# Design review: a nanobody against a bacterial thioredoxin

The target is thioredoxin from Flavobacteriaceae bacterium TMED42; the chain shown may be one domain of it. The binder is a nanobody, numbered sequentially along the chain shown rather than by an antibody scheme.

Target sequence: MKTAKYFSASWCGPCKMFKPVVQELINEGHSIEMIDVDENQELAQQYSIMSIPALVFEDDGKVVDSLLGATTKEDLVQRLS

Starting binder sequence: QVQLQESGGGLVQSGGSLRLSCAASRNISILSRNGWYRQAPGNQRELVASISSDGITNYVDSVKGRFTISRDIAENTVYLQMNSLNPEDTAVYYCKGEEPLPDGVSFYWGKGTQVTVSS

Modelled complex:
């Protein structure tokens, strides 16, 4: 099962601008978990997240790819397909 | 990559003062915002104070009037002056730096320094 984790924070301007794209994919049925790095410091550390926004793509719970920064809806759909 | 190193923590009696320092491995001017956070056992890390590159400061209500954040470009260091300490201020204090990127923000954490306030 292809899933993603979206790492962000409320103080991150680019994260706030990208959030609507991520929410749209969630509303369309894609499995994306939104993770605030300030509320989830241990998880962010486990995934070695040092910049945000960041996406980690998983297949059956195993990391298969990652992306730093914002991207397009089309790129995200392709990565989750 | 920026490395941050805290110092100045320790044990202090209630009502006392401490000054925390956060030395940066590279020119601190590349950071758009610096902050001090604290984490008591069993709690999430919380913002205590922040300062932007243009000098705008913010504080959590519980430390207003007691704590002062500052940056010193020449010393390449961020400070937290903590006055009128009470036992509720006991925590590990972490320094954070934020660096702007074209499509995001990089952030850097220090390893923390323990502050213990006895009654």
């Amino acid at each position: 099962m292809k899933t993603a984790k979206y790492f962000s924070a409320s103080w991150c301007g680019p994260c706030k601008m990208f959030k609507p794209v991520v929410q749209e994919l969630i509303n369309e049925g894609h499995s994306i978990e939104m993770i605030d790095v300030d509320e989830n410091q241990e998880l962010a550390q486990q995934y070695s997240i040092m910049s945000i926004p960041a996406l980690v793509f998983e297949d059956d719970g195993k990391v298969v790819d990652s992306l730093l920064g914002a991207t397009t809806k089309e790129d995200l759909v392709q990565r989750l397909s | 990559q920026v490395q941050l190193q805290e110092s100045g923590g320790g044990l202090v009696q209630s009502g006392g003062s401490l000054r925390l320092s956060c030395a940066a491995s590279r020119n601190i001017s590349i950071l758009s915002r610096n902050g001090w956070y604290r984490q008591a056992p069993g709690n999430q890390r919380e913002l205590v104070a922040s300062i932007s590159s243009d000098g705008i400061t913010n504080y959590v209500d519980s430390v207003k009037g007691r704590f002062t954040i500052s940056r010193d470009i020449a010393e390449n260091t961020v400070y937290l002056q903590m006055n009128s300490l009470n036992p509720e201020d006991t925590a590990v204090y972490y320094c954070k730096g934020e660096e702007p990127l074209p499509d995001g923000v990089s952030f850097y954490w220090g390893k923390g320094t323990q502050v213990t306030v006895s009654s």

Structures and outcomes alike are computed; nothing here was measured in a binding experiment.

Thioredoxins are small redox proteins, and the site includes Trp11 and Cys12 of the target's active-site motif. Next to them lies the target loop Ile49, Met50, Ser51, Ile52 and Pro53, a largely nonpolar surface. In the starting model, the binder's third loop (CDR3) does most of the work. Its Phe107 covers target residues Ile49 to Ile52 and pairs backbone to backbone with Met50. Its Val105 sits against Trp11 and pairs the same way with Ile52. Binder Glu98 also rests on Trp11, and binder Lys96 forms a salt bridge with target Asp38. From the framework, binder Gln1 touches Met50 and Arg45 touches Gln41.

## 1. F107Q

This variant replaced the CDR3 phenylalanine at 107 with glutamine, and it was predicted to impair binding. Phe107 had covered Ile49, Met50, Ser51 and Ile52 of the target; with Gln107 the model settled on no reliable placement. A likely reason is that a polar amide is a poor substitute for an aromatic ring on a mostly nonpolar surface. The starting design remained the running best.

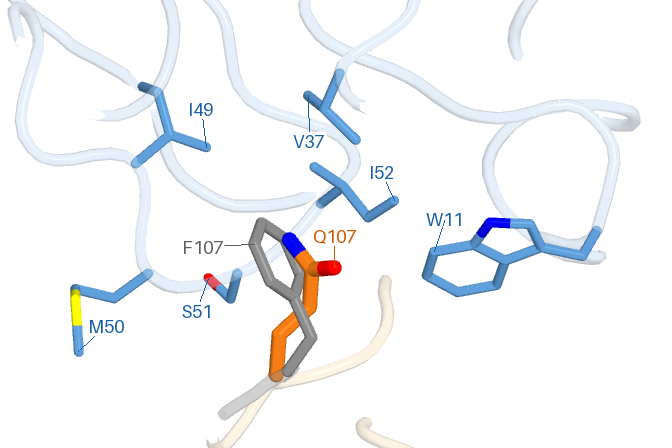
F107Q at the binder's position 107, with the old side chain in gray, the new one in orange and target residues, including Ile49, Met50 and Ile52, in blue. Only one of the repeated predictions is pictured each time, with dashes for its possible hydrogen bonds; the text goes by what most predictions agree on, which may be fewer bonds.

## 2. F107E

Here the same phenylalanine became glutamate, and the variant came out behind in the prediction. The contacts at stake were again those with Ile49 through Ile52, and no dependable pose replaced them. Glutamate is charged as well as polar, which probably suits this greasy patch poorly. The starting design still stood.

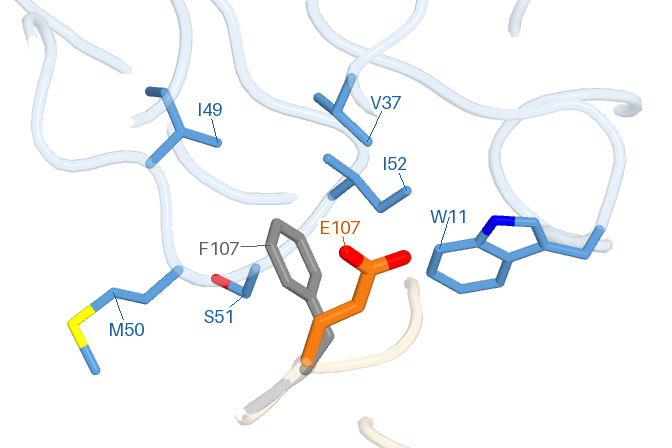
F107E laid onto the earlier design's pose, near target residues Trp11, Met50 and Ile52.

## 3. D103K

This edit exchanged a CDR3 aspartate for lysine, reversing the charge at 103, and it was predicted to improve binding. Asp103 had only grazed Pro14, Pro53, Gly69 and Ala70 of the target. Lys103 lay against Gly69 and gained a backbone-to-backbone hydrogen bond with Ala70, while the salt bridge between binder Lys96 and target Asp38 disappeared. The new local contacts may have outweighed that loss. D103K was carried forward as the running best.

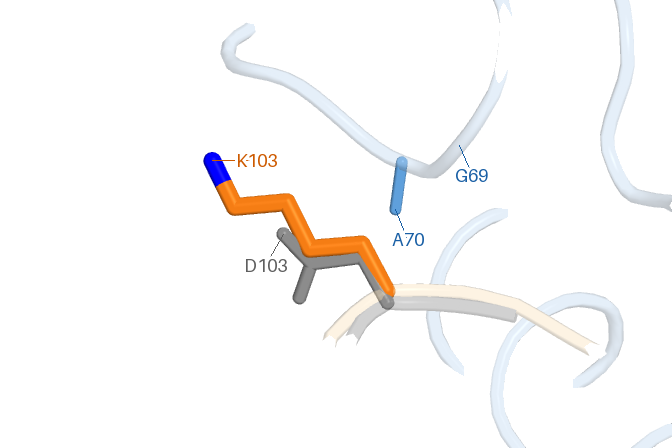
D103K at the binder's position 103, beside target residues Gly69 and Ala70.

## 4. F107Q, with Lys103 in place

The glutamine edit was made again, now on the Lys103 design, and it was expected to hurt binding badly. In this background Phe107 also reached Trp11, alongside Ile49 to Ile52, and Gln107 again gave no trustworthy arrangement. The polar side chain probably could not make up for the lost nonpolar contact. The running best kept Phe107.

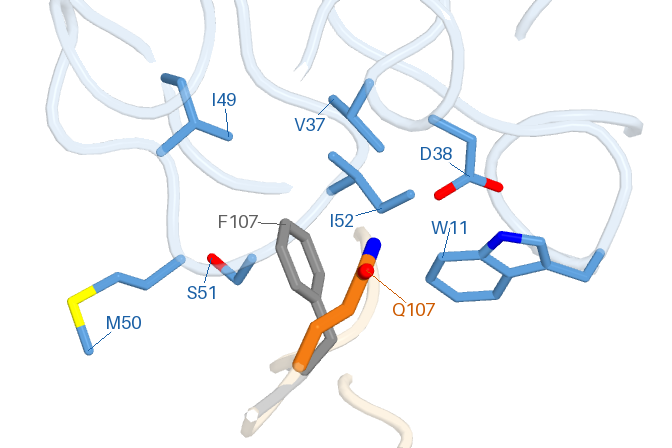
F107Q laid onto the earlier design's pose, near target residues Trp11, Asp38, Met50 and Ile52.

## 5. S106K

In this variant the small serine between Val105 and Phe107 became lysine, and it was predicted to impair binding. Ser106 had made only marginal contact with Met50 and Ser51 of the target, yet the lysine version lacked a confident pose. Its much longer, charged side chain may have been hard to accommodate there. The edit was not kept.

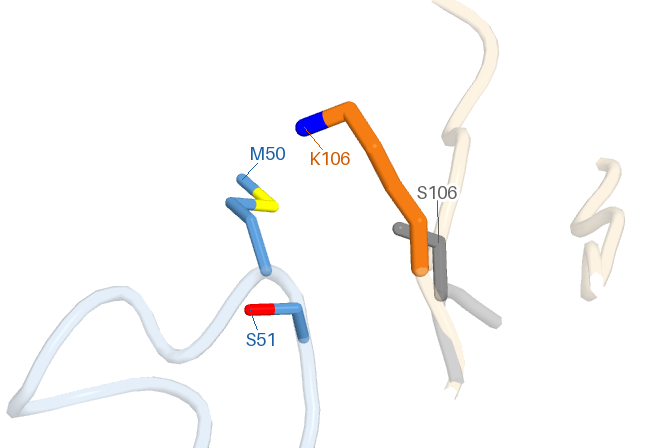
S106K at the binder's position 106, beside target residues Met50 and Ser51.

## 6. K103L

This edit turned the recently introduced Lys103 into leucine, and the prediction barely distinguished the two. Leu103 kept both the contact with Gly69 and the backbone hydrogen bond with Ala70. The positive charge therefore seems not to be essential at 103, and the gain from D103K may owe more to removing aspartate or to contacts that either side chain allows. Lys103 stayed in the running best.

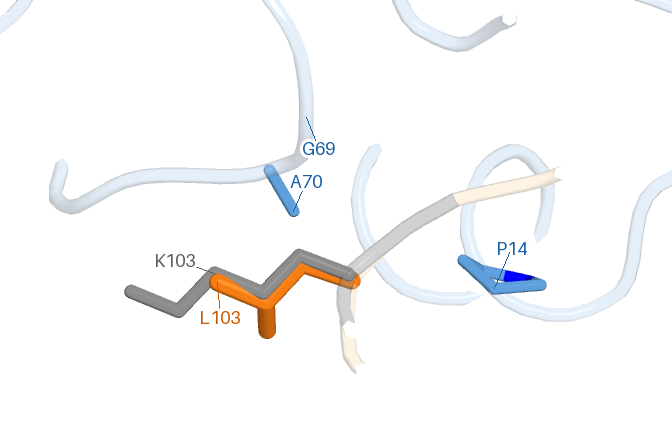
K103L at the binder's position 103, near target residues Pro14, Gly69 and Ala70.

## 7. S106I

Serine 106 was replaced by isoleucine, and the variant came out far behind in the prediction. The light touch on target Met50 and Ser51 gave way to an unresolved interface. Isoleucine is nonpolar where lysine is charged, so the extra bulk the two share is a plausible common problem. Ser106 was retained.

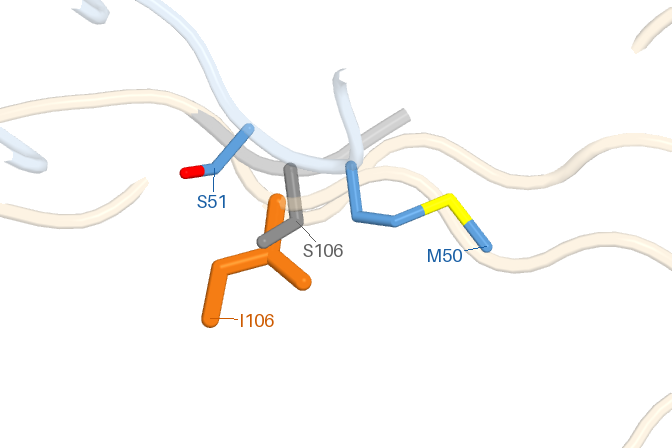
S106I at the binder's position 106, beside target residues Met50 and Ser51.

## 8. V105L

This variant changed Val105 to leucine, and it was expected to hurt binding severely. Val105 had rested on Trp11 and paired through its backbone with Ile52 of the target; neither contact could be confirmed with Leu105. Both residues are nonpolar, so greasiness alone does not explain the drop, and side-chain shape may matter. Val105 stayed.

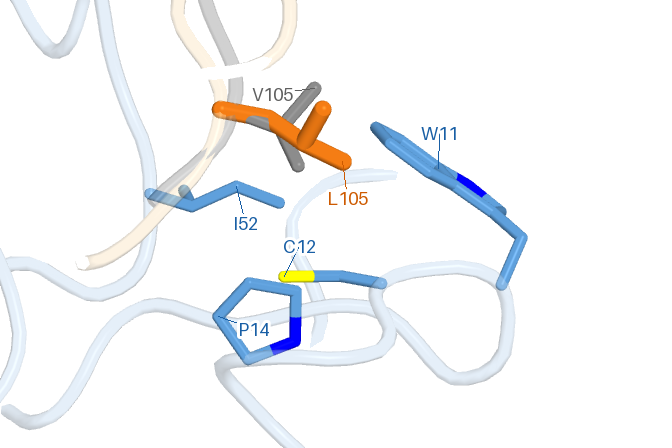
V105L at the binder's position 105, near target residues Trp11, Cys12, Pro14 and Ile52.

## 9. F107N

Asparagine took the place of Phe107, and the variant was predicted to impair binding by a wide margin. The broad contact with Trp11 and Ile49 to Ile52 was replaced by no settled pose. Asparagine is both smaller and more polar than phenylalanine, so it probably offers this surface little. The running best was unchanged.

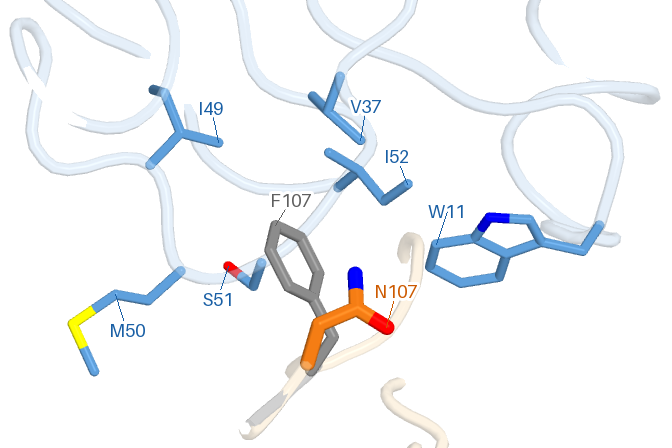
F107N laid onto the earlier design's pose, near target residues Trp11, Ile49, Met50 and Ile52.

## 10. E98P

This edit put proline in place of Glu98 in CDR3, and it came out far behind in the prediction. Glu98 had lain against target Trp11, and the proline version had no convincing placement. Proline restricts the backbone, which may have disturbed the loop, though one variant cannot separate that from the loss of the glutamate side chain. Glu98 was kept.

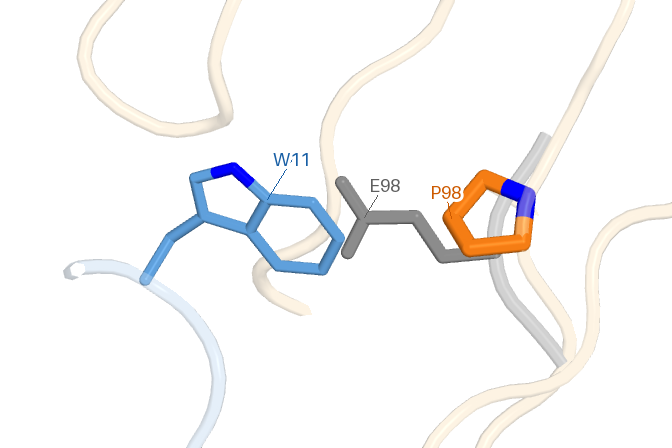
E98P at the binder's position 98, beside target residue Trp11.

## 11. V105I

Val105 became isoleucine, one carbon larger, and the variant was predicted to bind about as well as its parent. Ile105 held on to Trp11 and the backbone pairing with Ile52, and also reached Cys12 and Pro14 of the target. Like valine, isoleucine branches right beside the backbone, which may be why it was tolerated where leucine was not. The added contacts brought no clear predicted gain, and Val105 remained.

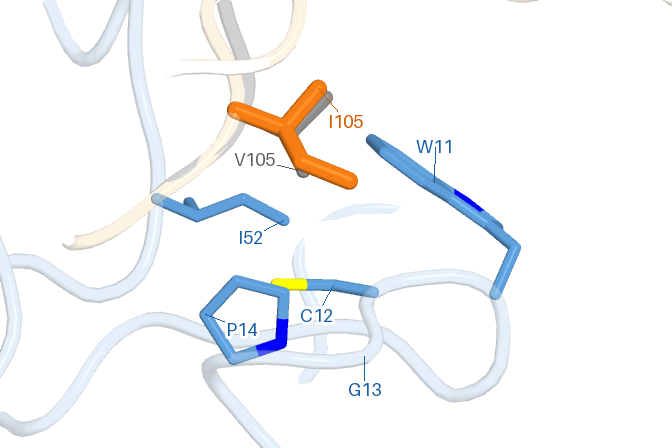
V105I at the binder's position 105, near target residues Trp11, Cys12, Pro14 and Ile52.

## 12. V105M

Methionine was placed at 105, and this variant was predicted to impair binding. The contact with Trp11 and the pairing with Ile52 were not recovered in any confident pose. Methionine is nonpolar but long and unbranched, so shape again looks a likelier issue than polarity. The running best kept valine.

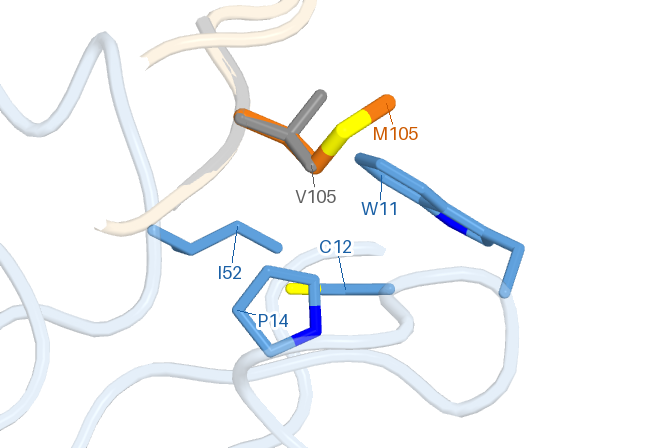
V105M at the binder's position 105, near target residues Trp11, Cys12, Pro14 and Ile52.

## 13. F107L

Phe107 was changed to leucine, and the prediction came out level. Leu107 kept the backbone hydrogen bond with Met50 and its side-chain contact there, but no longer lay against Trp11, Ile49, Ser51 or Ile52. A nonpolar side chain may be enough to hold this position even with a smaller footprint. Phe107 was carried on.

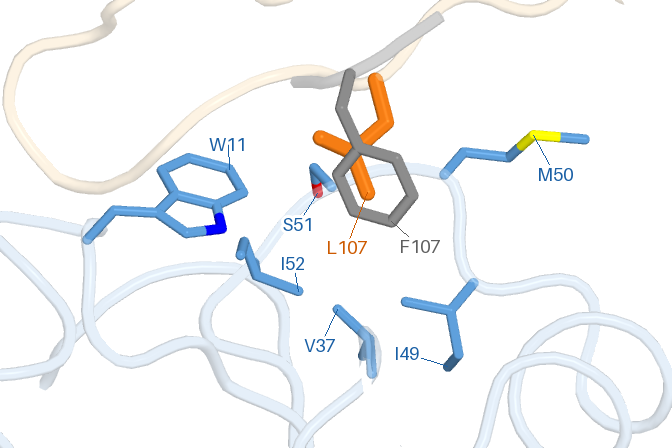
F107L at the binder's position 107, near target residues Trp11, Ile49, Met50 and Ile52.

## 14. G104Y

Here Gly104, which has no side chain, became tyrosine, and the variant was predicted to improve binding. Gly104 had brushed Pro14, Ile52 and Pro53; Tyr104 lay against Ser51 and Leu68 of the target. Elsewhere, the salt bridge from binder Lys96 to Asp38 returned and binder Ser106 formed a hydrogen bond with Ser51. The large aromatic side chain probably helped by adding contact surface, but its share cannot be separated from those other changes. G104Y joined Lys103 in the running best.

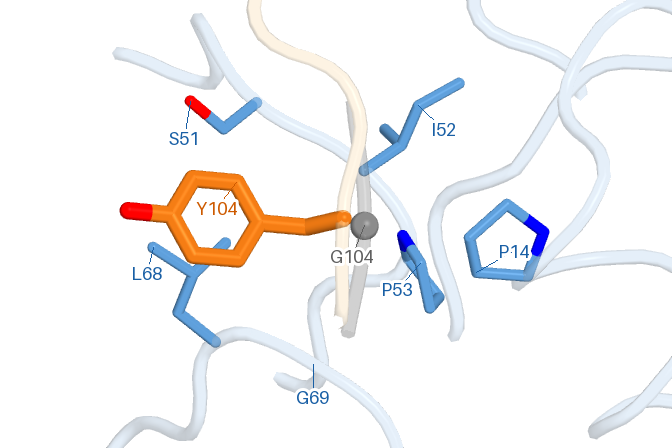
G104Y at the binder's position 104, near target residues Ser51, Ile52, Pro53 and Leu68.

## 15. K96V

This variant replaced Lys96 with valine, and it was expected to hurt binding greatly. Lys96 had been making its salt bridge with target Asp38, and the valine version showed no reliable interface. Valine carries no charge to pair with the aspartate, a probable reason for the fall. Lys96 was retained.

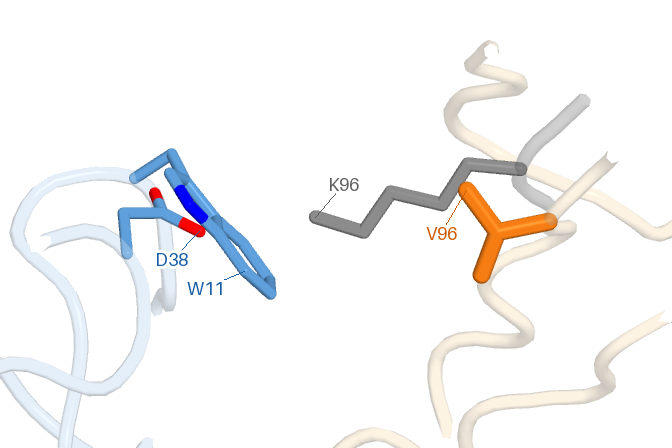
K96V at the binder's position 96, near target residues Trp11 and Asp38.

## 16. L101F

Leu101 was changed to phenylalanine, and the variant came out ahead in the prediction. Leu101 had no steady contact with the target, and Phe101 only skimmed Pro14. Elsewhere, binder Lys103 showed its backbone hydrogen bond with Ala70, Val105 gained contact with Pro14, and the Lys96 salt bridge with Asp38 was lost again. The direct contacts of Phe101 do not explain the improvement; an indirect effect on the loop is possible. The edit was carried forward.

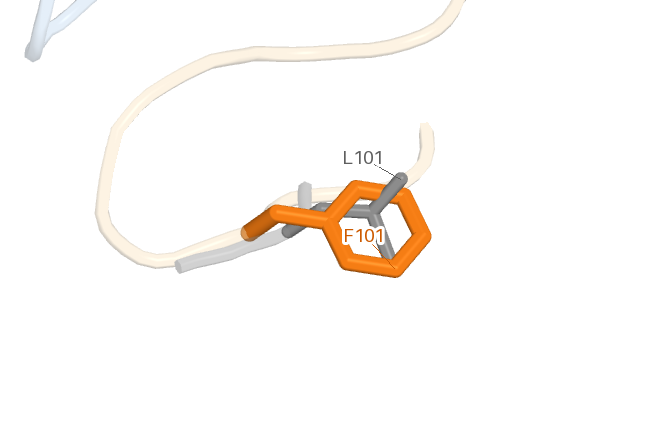
L101F at the binder's position 101, where no target residue is close enough to be drawn.

## The final design

The overall best was the last running best, D103K/G104Y/L101F relative to the start. It was predicted to bind far better than the starting design, with a confident modelled interface.

Final binder sequence: QVQLQESGGGLVQSGGSLRLSCAASRNISILSRNGWYRQAPGNQRELVASISSDGITNYVDSVKGRFTISRDIAENTVYLQMNSLNPEDTAVYYCKGEEPFPKYVSFYWGKGTQVTVSS

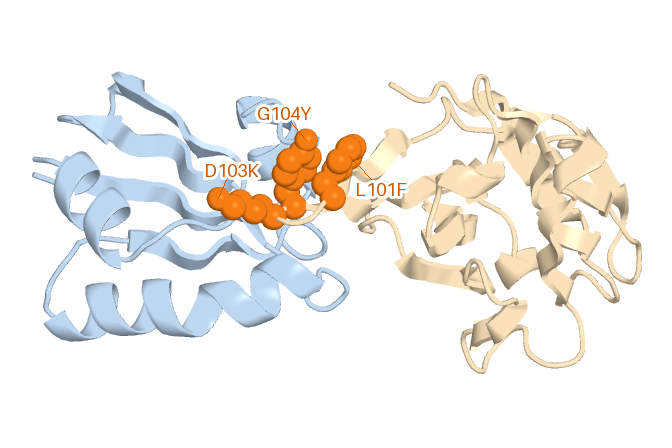
The whole final complex, with the target in pale blue, the binder in pale orange and the side chains that differ from the start as orange spheres.

## What this target wants from a binder

The predictions favor a CDR3 that lies along the Met50 to Ile52 loop and reaches Trp11. Position 107 needs a nonpolar side chain: phenylalanine and leucine ranked alike, while glutamine, glutamate and asparagine all fell behind. Position 105 favors valine or isoleucine; leucine and methionine are best avoided, although they too are nonpolar. Position 106 is best left as serine, since both lysine and isoleucine did worse.

Around the edge, lysine at 103 was favored over aspartate, and leucine served about equally well, so a positive charge is not a firm requirement. Tyrosine at 104 was favored over glycine, with contact to Ser51 and Leu68. Phenylalanine at 101 was favored over leucine, for reasons the contacts leave open.

Keep Glu98 against Trp11 and avoid proline there. Keep Lys96 rather than valine, but do not treat its salt bridge with Asp38 as indispensable: it was absent after two of the favored edits, including in the final model. In that model, framework residues Gln44 and Arg45 add hydrogen bonds with Glu39 and Gln41 of the target; neither position was varied, so their importance remains untested.